# Succinate dehydrogenase assembly factor 2 and a helical minibinder: a study in side-chain changes

The target is succinate dehydrogenase assembly factor 2 from Geminicoccus, and the binder is a minibinder of 75 residues.

Target sequence: MTETTEDRKKRLFYQSHHRGQVENDILLGRFARRHLDSFDDQALDALERLLGEADVDIWAWVTDMQPLPARHDNEVFALLRAEANRKA

Starting binder sequence: MSFEELKREIAEFIIDNWSVVKKGPKAKEVQKLVQRLMSYINEGDEEHREELEKLYEEFVKIVREQKEEEKEEEQ

Predicted structure:
């Protein structure tokens, strides 16, 4: 049984808002609200792989406390980093 | 303000001002301060609220100093 793209977006939207670490709930939630609806399947694949990582690692990569692994060096992560660097 | 609301406010303030403080002369100091703040936000009990508020005030001060320095550089 194949998940539809719409169901996939709903699932990833939920996952972005329910990480369990406050900083990631806020950052990933803002990111998903801004970008997720416009993502094609390749971007959804990238987001899903990223959401499979530990919250502490995602935060460390976004804030440059640790170098970004090549496996996440893509446009989706660039958009996430841009979200973290947005001026209010 | 409830403790949960305070934690969310601090986390949002950090995210909103990260781009300013990571470029400044106190970037390493800020990284350590943020790590302590996030530890209290995600693991801390309300009994540590006063310590969390003290650390938050330190972070707010750094943000203000960095924003003032940016204005001076633009002049």

Every statement about binding here is a prediction, because structures and outcomes alike are computed, not measured.

## Trial 1: M38D and I41L

Both mutations fall on the binder's second helix: M38D swaps a greasy side chain for an acid, and I41L exchanges one branched hydrophobic for another. The pair scores above the starting design and becomes the template. The start has no reliable predicted placement on the target, so there are no earlier contacts to compare. In the new model, D38 hydrogen-bonds to target W59 but sits near target E23, another negative charge, while L41 only grazes target V22 and E23. The hydrogen bond may help, though the two mutations arrive together and neither can be credited alone.

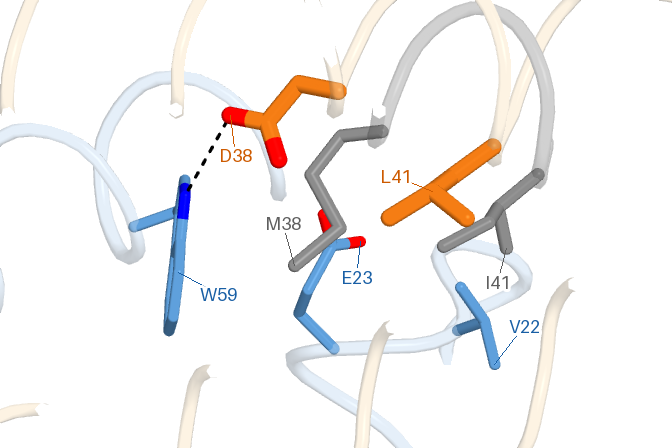
Close-up of M38D and I41L on the binder, with the old side chains in gray, the new ones in orange and target residues V22, E23 and W59 in blue. In every panel, a dashed line is a polar contact in that particular model; the description keeps to bonds found in a majority of the models.

## Trial 2: D16S

D16 lies on the binder's first helix, and this single mutation replaces its acid with a small, neutral serine. The variant is predicted to bind more weakly, so the template keeps D16. There, D16 forms a salt bridge with target R30 and packs against target A88. With serine, the model no longer settles on a dependable placement. The likely reason is charge: serine carries none, so it cannot pair with the arginine.

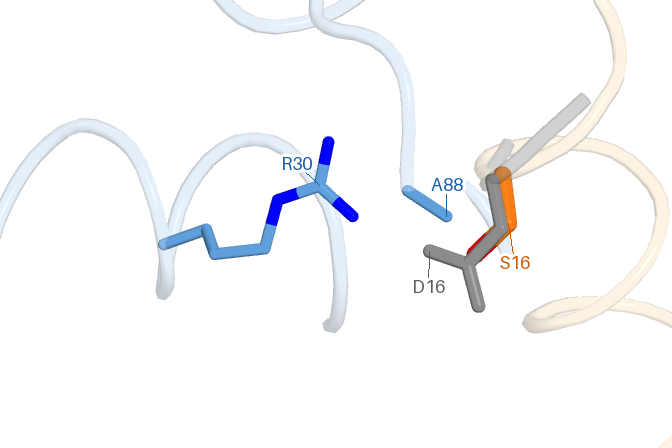
Close-up of D16S on the binder, with target residues R30 and A88.

## Trial 3: E12D, D16R and K22Y

Three positions on the first helix change together: E12D shortens an acid, D16R reverses a charge, and K22Y trades a basic side chain for an aromatic one. The calculation strongly disfavors the set, and the template stands. In the template, E12 packs on target I26, D16 pairs with target R30, and K22 forms a salt bridge with target D64. The variant has no trustworthy placement. A plausible reason is that D16R sets positive against positive at R30 while K22Y gives up the charge that answers D64, but the trial cannot separate these effects from that of E12D.

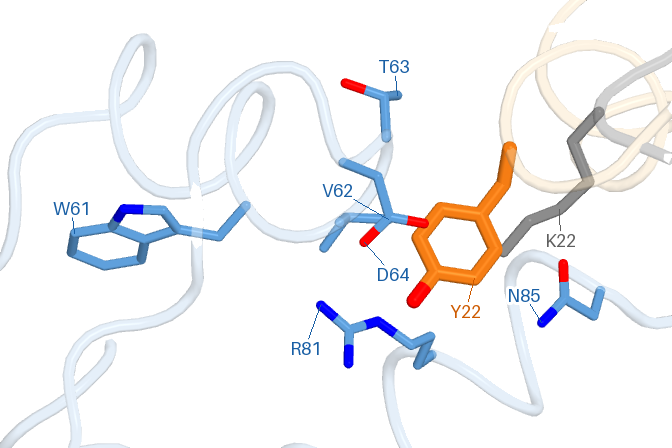
Close-up of K22Y, the variant laid onto the earlier design's pose, with target residues W61, V62, T63, D64, R81 and N85.

## Trial 4: R8K, I15A, D38T and L41R

The first helix takes R8K and I15A, and the second takes D38T and L41R. Together they score far below the template, which is retained. The largest contact at stake belongs to I15, which packs on target E23, I26, L27 and W59. R8 and L41 make only light contact, and D38 holds its hydrogen bond to W59. The variant's placement is too uncertain to read contacts from. Alanine at 15 probably leaves too little hydrophobic bulk for that mostly greasy patch, although the other mutations may share the blame.

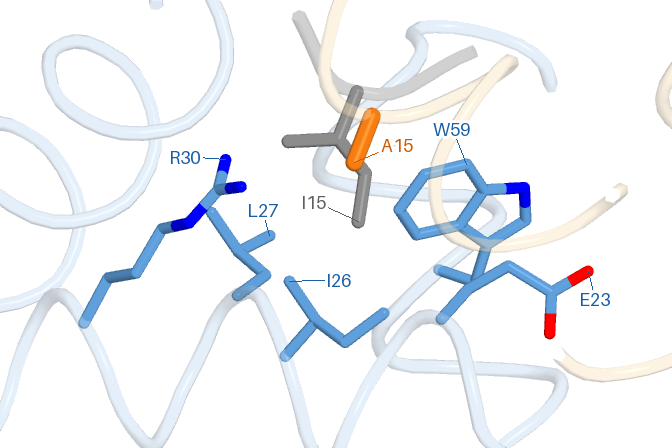
Close-up of I15A on the binder, with target residues E23, I26, L27, R30 and W59.

## Trial 5: A11N, S19A, V34P and L41I

A11N and S19A sit on the first helix, V34P and L41I on the second. This variant is expected to be a much weaker binder, and none of its mutations is kept. In the template, A11 packs on target V22 and E23, S19 on target N85, and V34 on target M65, while L41 lies lightly against V22 and E23. No confident arrangement survives in the variant. Proline tends to disrupt a helix, so V34P is a reasonable suspect; A11N also brings a larger, polar group to V22. The trial does not tell them apart.

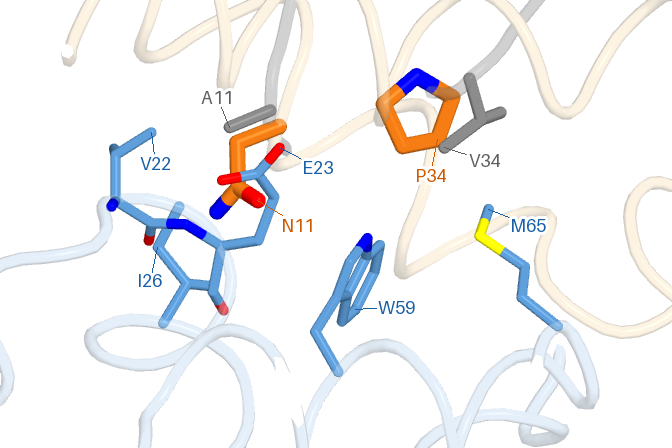
Close-up of A11N and V34P, the variant laid onto the earlier design's pose, with target residues V22, E23, I26, W59 and M65.

## Trial 6: M1Q, W18L, Q31M and E74A

Here M1Q changes the binder's first residue, W18L the first helix, Q31M the second and E74A the third. The combination is predicted to bind more tightly and becomes the new template. Residues 1 and 74 have no lasting contact with the target before or after. W18 packs on target T63, whereas L18 touches T63 and A84 only lightly. Position 31 packs on target M65 in both versions, and methionine may suit that hydrophobic neighbor better than glutamine does. D38, itself unchanged, now also packs on target E23. These modest shifts do not fully account for the gain.

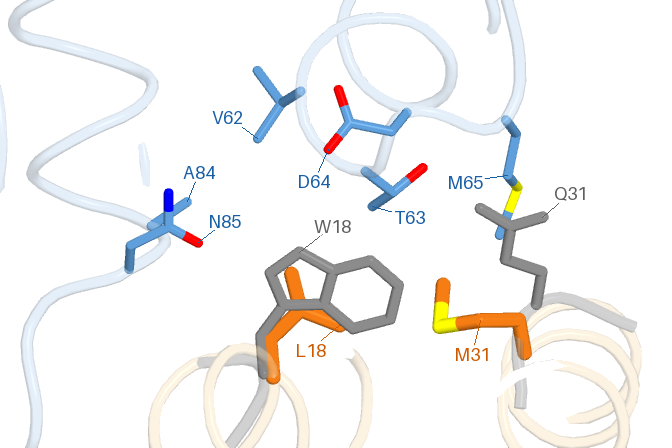
Close-up of W18L and Q31M on the binder, with target residues V62, T63, D64, M65, A84 and N85.

## Trial 7: E12W, I15E and D38Y

E12W and I15E alter neighboring parts of the first helix, and D38Y places an aromatic ring on the second. The trio is predicted to be strongly deleterious, so the template is unchanged. Before the mutations, E12 packs on target I26, I15 covers target E23, I26, L27 and W59, and D38 hydrogen-bonds to target Q21 while packing on E23. Afterward the model offers no reliable placement. I15E probably hurts, since it puts a negative charge among hydrophobic residues and close to the acid E23, but it is not tested by itself.

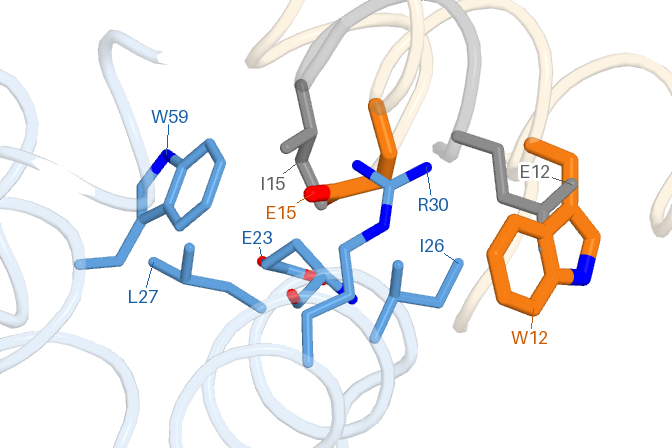
Close-up of I15E and E12W on the binder, with target residues E23, I26, L27, R30 and W59.

## Trial 8: A11S

This lone mutation on the first helix adds a hydroxyl group to A11. It scores far below the template, and alanine remains. A11 packs on target V22 and E23; S11 keeps V22 but loses E23. Nearby on the second helix, L41 also loses its packing on V22. The added polarity may be unwelcome beside a valine. Because nothing else changes, the effect belongs to A11S, yet the lost contacts look small for so large a predicted drop.

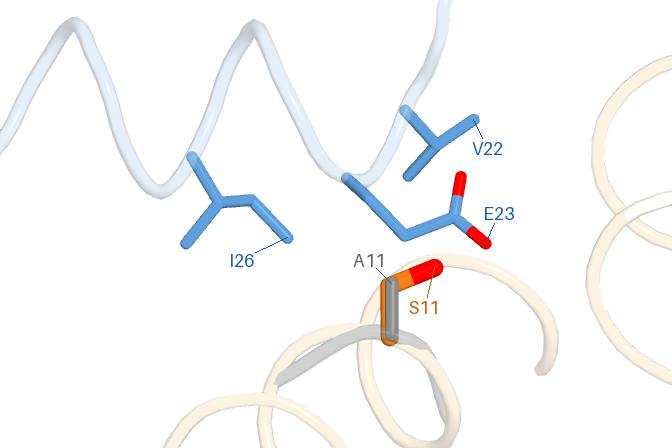
Close-up of A11S on the binder, with target residues V22, E23 and I26.

## Trial 9: E12W, D16E, D38T and L41K

Two first-helix mutations, E12W and D16E, join two on the second helix, D38T and L41K. The variant is predicted to bind more weakly and is set aside. Some contacts persist: W12 still packs on target I26, and E16 keeps both the salt bridge to target R30 and the packing on A88. T38 exchanges the hydrogen bond to target Q21 for one to W59. K41, however, loses the packing that L41 makes on target V22 and E23, and I15 no longer packs on L27. Replacing a greasy side chain with a charged one at 41 may explain part of the loss.

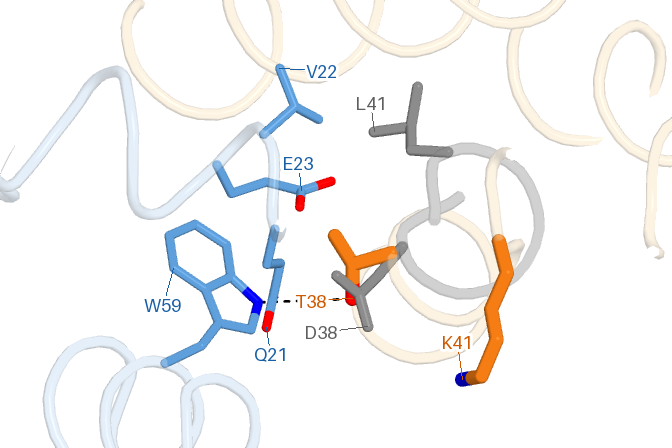
Close-up of D38T and L41K on the binder, with target residues Q21, V22, E23 and W59.

## Trial 10: D38L

On the second helix, D38 gives way to leucine, with no other mutation. The calculation favors the change, and L38 enters the template. D38 hydrogen-bonds to target Q21 and packs on target E23, but both it and E23 are negative. L38 gives up the hydrogen bond, keeps the packing on E23 and adds packing on W59. Q35, also on the second helix, gains a hydrogen bond to W59, while A11 loses E23 and I14 loses W59. The gain probably reflects relief of like charges together with a hydrophobic fit against the tryptophan.

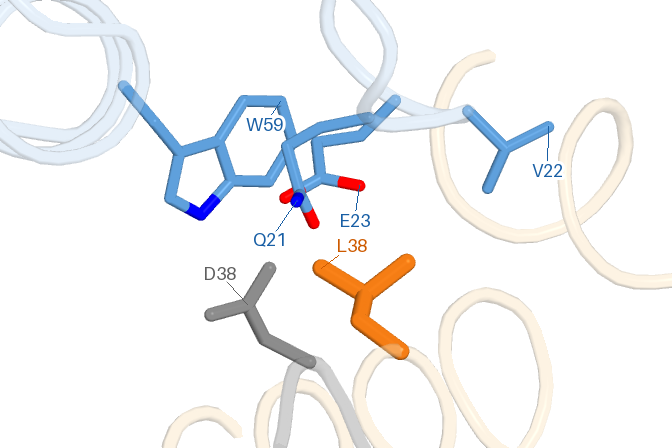
Close-up of D38L on the binder, with target residues Q21, V22, E23 and W59.

## Trial 11: I15L, L18I and Q35L

I15L and L18I reshape hydrophobic side chains on the first helix, and Q35L removes a polar one from the second. The set is expected to be a far weaker binder, leaving the template in place. L15 packs on the same target residues as I15 does: E23, I26, L27 and W59. I18 keeps W59 but loses T63. L35 packs on target M65 but cannot make the hydrogen bond through which Q35 reaches W59. That lost bond is one likely cost, though the contacts alone seem too well preserved to explain the size of the fall.

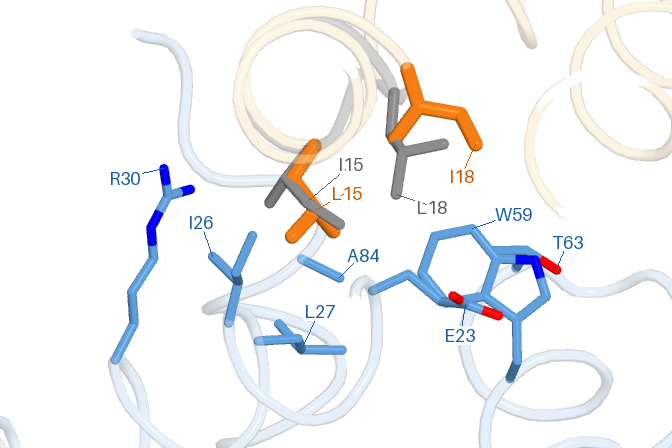
Close-up of I15L and L18I on the binder, with target residues E23, I26, L27, R30, W59, T63 and A84.

## Trial 12: R8L, I15V and L38Q

R8L and I15V fall on the first helix, L38Q on the second. Together they score below the template, which carries on unaltered. L8 has only faint contact with target V22 and I26, where R8 packs on I26. V15 retains E23, I26 and L27 but not W59. Q38 still packs on E23 and W59 and hydrogen-bonds to both, while Q35 loses its own bond to W59. More hydrogen bonds at 38 therefore do not bring a better prediction; polar glutamine may be a poorer partner for W59 than leucine, but the mutations are not separated.

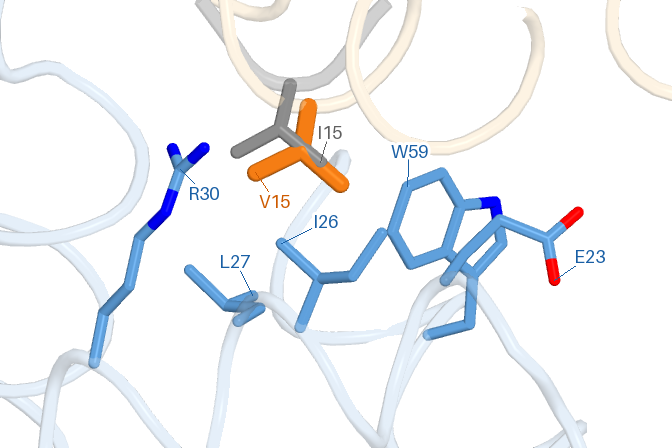
Close-up of I15V on the binder, with target residues E23, I26, L27, R30 and W59.

## Trial 13: A11L, I15L and L38Y

A11L and I15L enlarge or reshape the first helix's hydrophobic face, and L38Y introduces a ring on the second helix. The calculation disfavors this variant by a wide margin, and the template holds. There, A11 packs on target V22, I15 on E23, I26, L27 and W59, and L38 on E23 and W59. The variant yields no placement firm enough to compare. Leucine is much bulkier than alanine, so crowding at 11 is a fair guess, with the contributions of the other two unresolved.

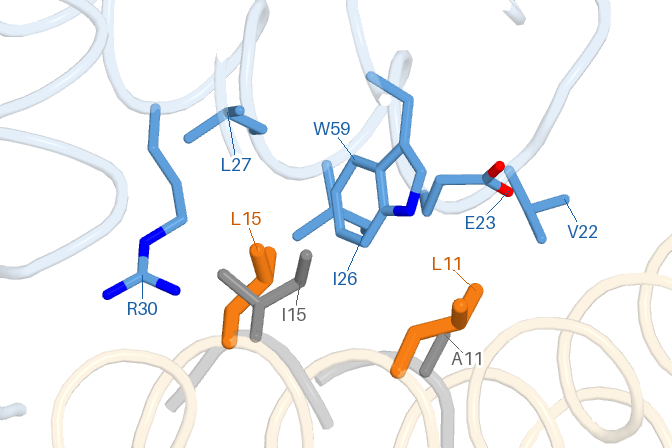
Close-up of I15L and A11L on the binder, with target residues V22, E23, I26, L27, R30 and W59.

## Trial 14: D16R, Q35M, L38Y and N42F

The mutations span the first helix (D16R), the second (Q35M and L38Y) and the loop after it (N42F). The variant scores far below the template and is dropped. The template's D16 pairs with target R30, Q35 hydrogen-bonds to W59, and L38 packs on E23 and W59. N42 hydrogen-bonds to target Q21 and E23 and to the backbone of V22. No dependable pose remains. Arginine facing R30 and a phenylalanine unable to replace the asparagine's hydrogen bonds both look unfavorable, but the trial blends all the effects.

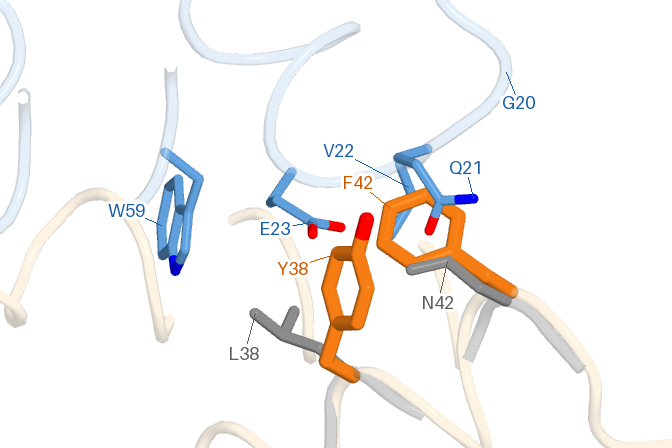
Close-up of N42F and L38Y, the variant laid onto the earlier design's pose, with target residues G20, Q21, V22, E23 and W59.

## Trial 15: R8Y and L38M

R8Y puts an aromatic side chain on the first helix, and L38M swaps one hydrophobic for a more flexible one on the second. The pair is predicted to be deleterious, so both original residues stay. Y8 packs on target V22 as well as I26, and M38 keeps L38's packing on E23 and W59. K22 even gains a hydrogen bond to the backbone of target V62. The contacts do not explain the lower score.

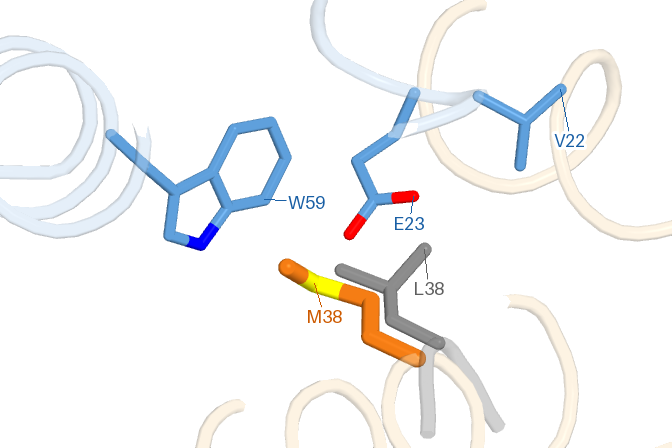
Close-up of L38M on the binder, with target residues V22, E23 and W59.

## Trial 16: E12D, L18S, V34I and N42T

E12D and L18S affect the first helix, V34I the second, and N42T the following loop. This group is predicted to bind far more weakly, and the template persists. In it, E12 packs on target I26, L18 on W59 and T63, and V34 lies lightly against W59, while N42 hydrogen-bonds to Q21, E23 and the backbone of V22. The variant has no secure placement. L18S probably costs hydrophobic contact with W59, but the result cannot be assigned to one mutation.

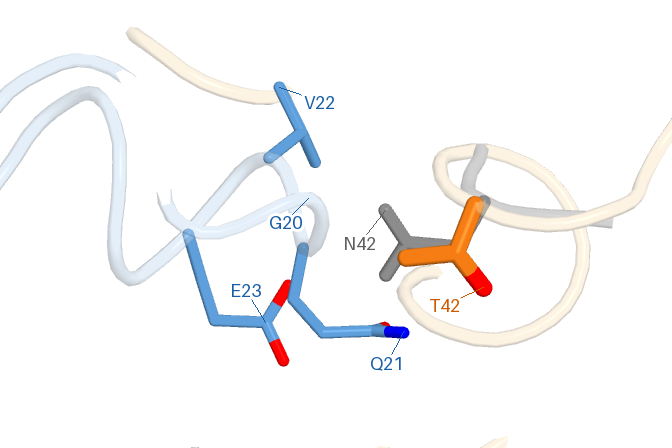
Close-up of N42T, the variant laid onto the earlier design's pose, with target residues G20, Q21, V22 and E23.

## Trial 17: K28R

One basic residue replaces another on the second helix. The mutation is predicted to be neutral, and the template keeps K28. Neither side chain has a lasting contact with the target, and the positive charge is preserved, so a negligible effect makes sense.

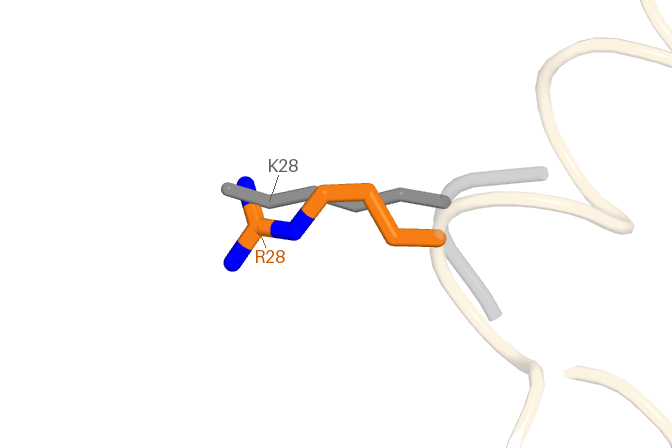
Close-up of K28R on the binder, where no target residue is close enough to be drawn.

## Trial 18: I15V, E43P and E73A

I15V trims a hydrophobic side chain on the first helix, E43P alters the loop after the second, and E73A removes a charge from the third. The trio is predicted to be beneficial and becomes the template. V15 packs on the same target residues as I15: E23, I26, L27 and W59. Binder I14 gains packing on W59, while positions 43 and 73 have no steady target contact in either version. The added contact with W59 may help, but the contacts do not reveal how the three mutations share the gain.

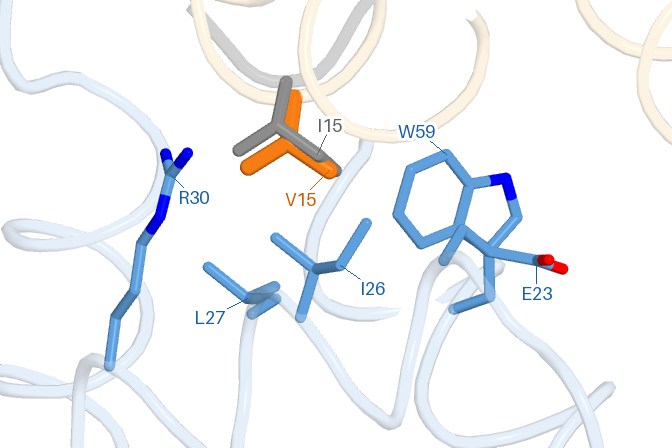
Close-up of I15V on the binder, with target residues E23, I26, L27, R30 and W59.

## Trial 19: S19A, K28R and K32M

S19A lies on the first helix, K28R and K32M on the second. The combination scores level with the template, which is not replaced. A19 packs on target N85 just as S19 does, and residues 28 and 32 stay clear of steady target contact in both versions. With the interface essentially intact, little change is to be expected.

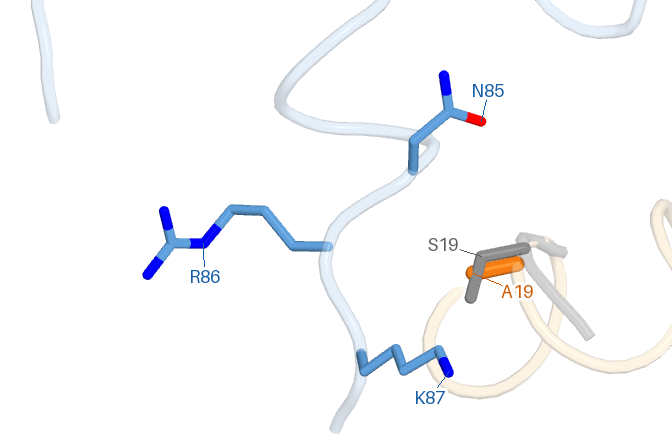
Close-up of S19A on the binder, with target residues N85, R86 and K87.

## The final design

The best design overall is the variant from trial 18. Relative to the start, it carries M1Q, I15V, W18L, Q31M, M38L, I41L, E43P, E73A and E74A. It is predicted to bind far more tightly than the start, and its modelled interface is confident.

Final binder sequence: QSFEELKREIAEFIVDNLSVVKKGPKAKEVMKLVQRLLSYLNPGDEEHREELEKLYEEFVKIVREQKEEEKEAAQ

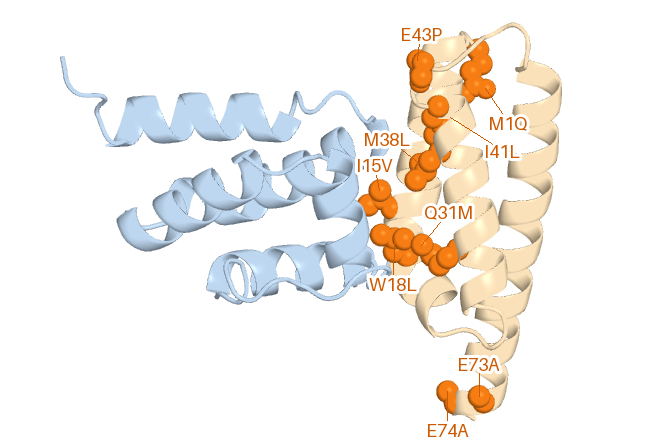
The whole final complex, with the target in pale blue, the binder in pale orange and the side chains that differ from the start as orange spheres.

## What this target wants from a binder

The predictions favor a mostly hydrophobic surface framed by well-matched charges. At its center, binder residues 15, 18 and 38 meet the target's W59, with 15 also reaching I26 and L27. Valine at 15 and leucine at 18 and 38 belong to the best design. The case for leucine over aspartate at 38 is the clearest, because D38L is tested alone. Threonine, tyrosine, glutamine and methionine at 38 appear only in losing groups, so their individual effects remain uncertain. At 15, valine occurs in both a favored and a disfavored group, which shows that its value depends on context or company.

Position 11 calls for something small and nonpolar beside V22: serine alone is strongly disfavored, and the groups containing asparagine or leucine also fall. Leucine at 41 suits the same valine, although its replacements are never isolated.

Charge matters at the edges. An acid at 16 answers target R30, and losing it to serine is harmful in the calculation even without other mutations. Glutamate preserves the salt bridge, but its group still scores lower. Lysine at 22 is a sensible match for D64, with only one grouped test behind it. Polar side chains earn a place where they have partners: Q35 with W59, and N42 with Q21, E23 and the backbone of V22. Groups that replace either one score worse.

The predictions advise against setting like charges together, as with arginine at 16 facing R30, and against putting polar or charged groups into the hydrophobic center. Positions away from the target, such as 28, tolerate conservative change. Finally, matching contacts do not guarantee a matching score, so a contact list is best treated as a guide to the next test, not a verdict.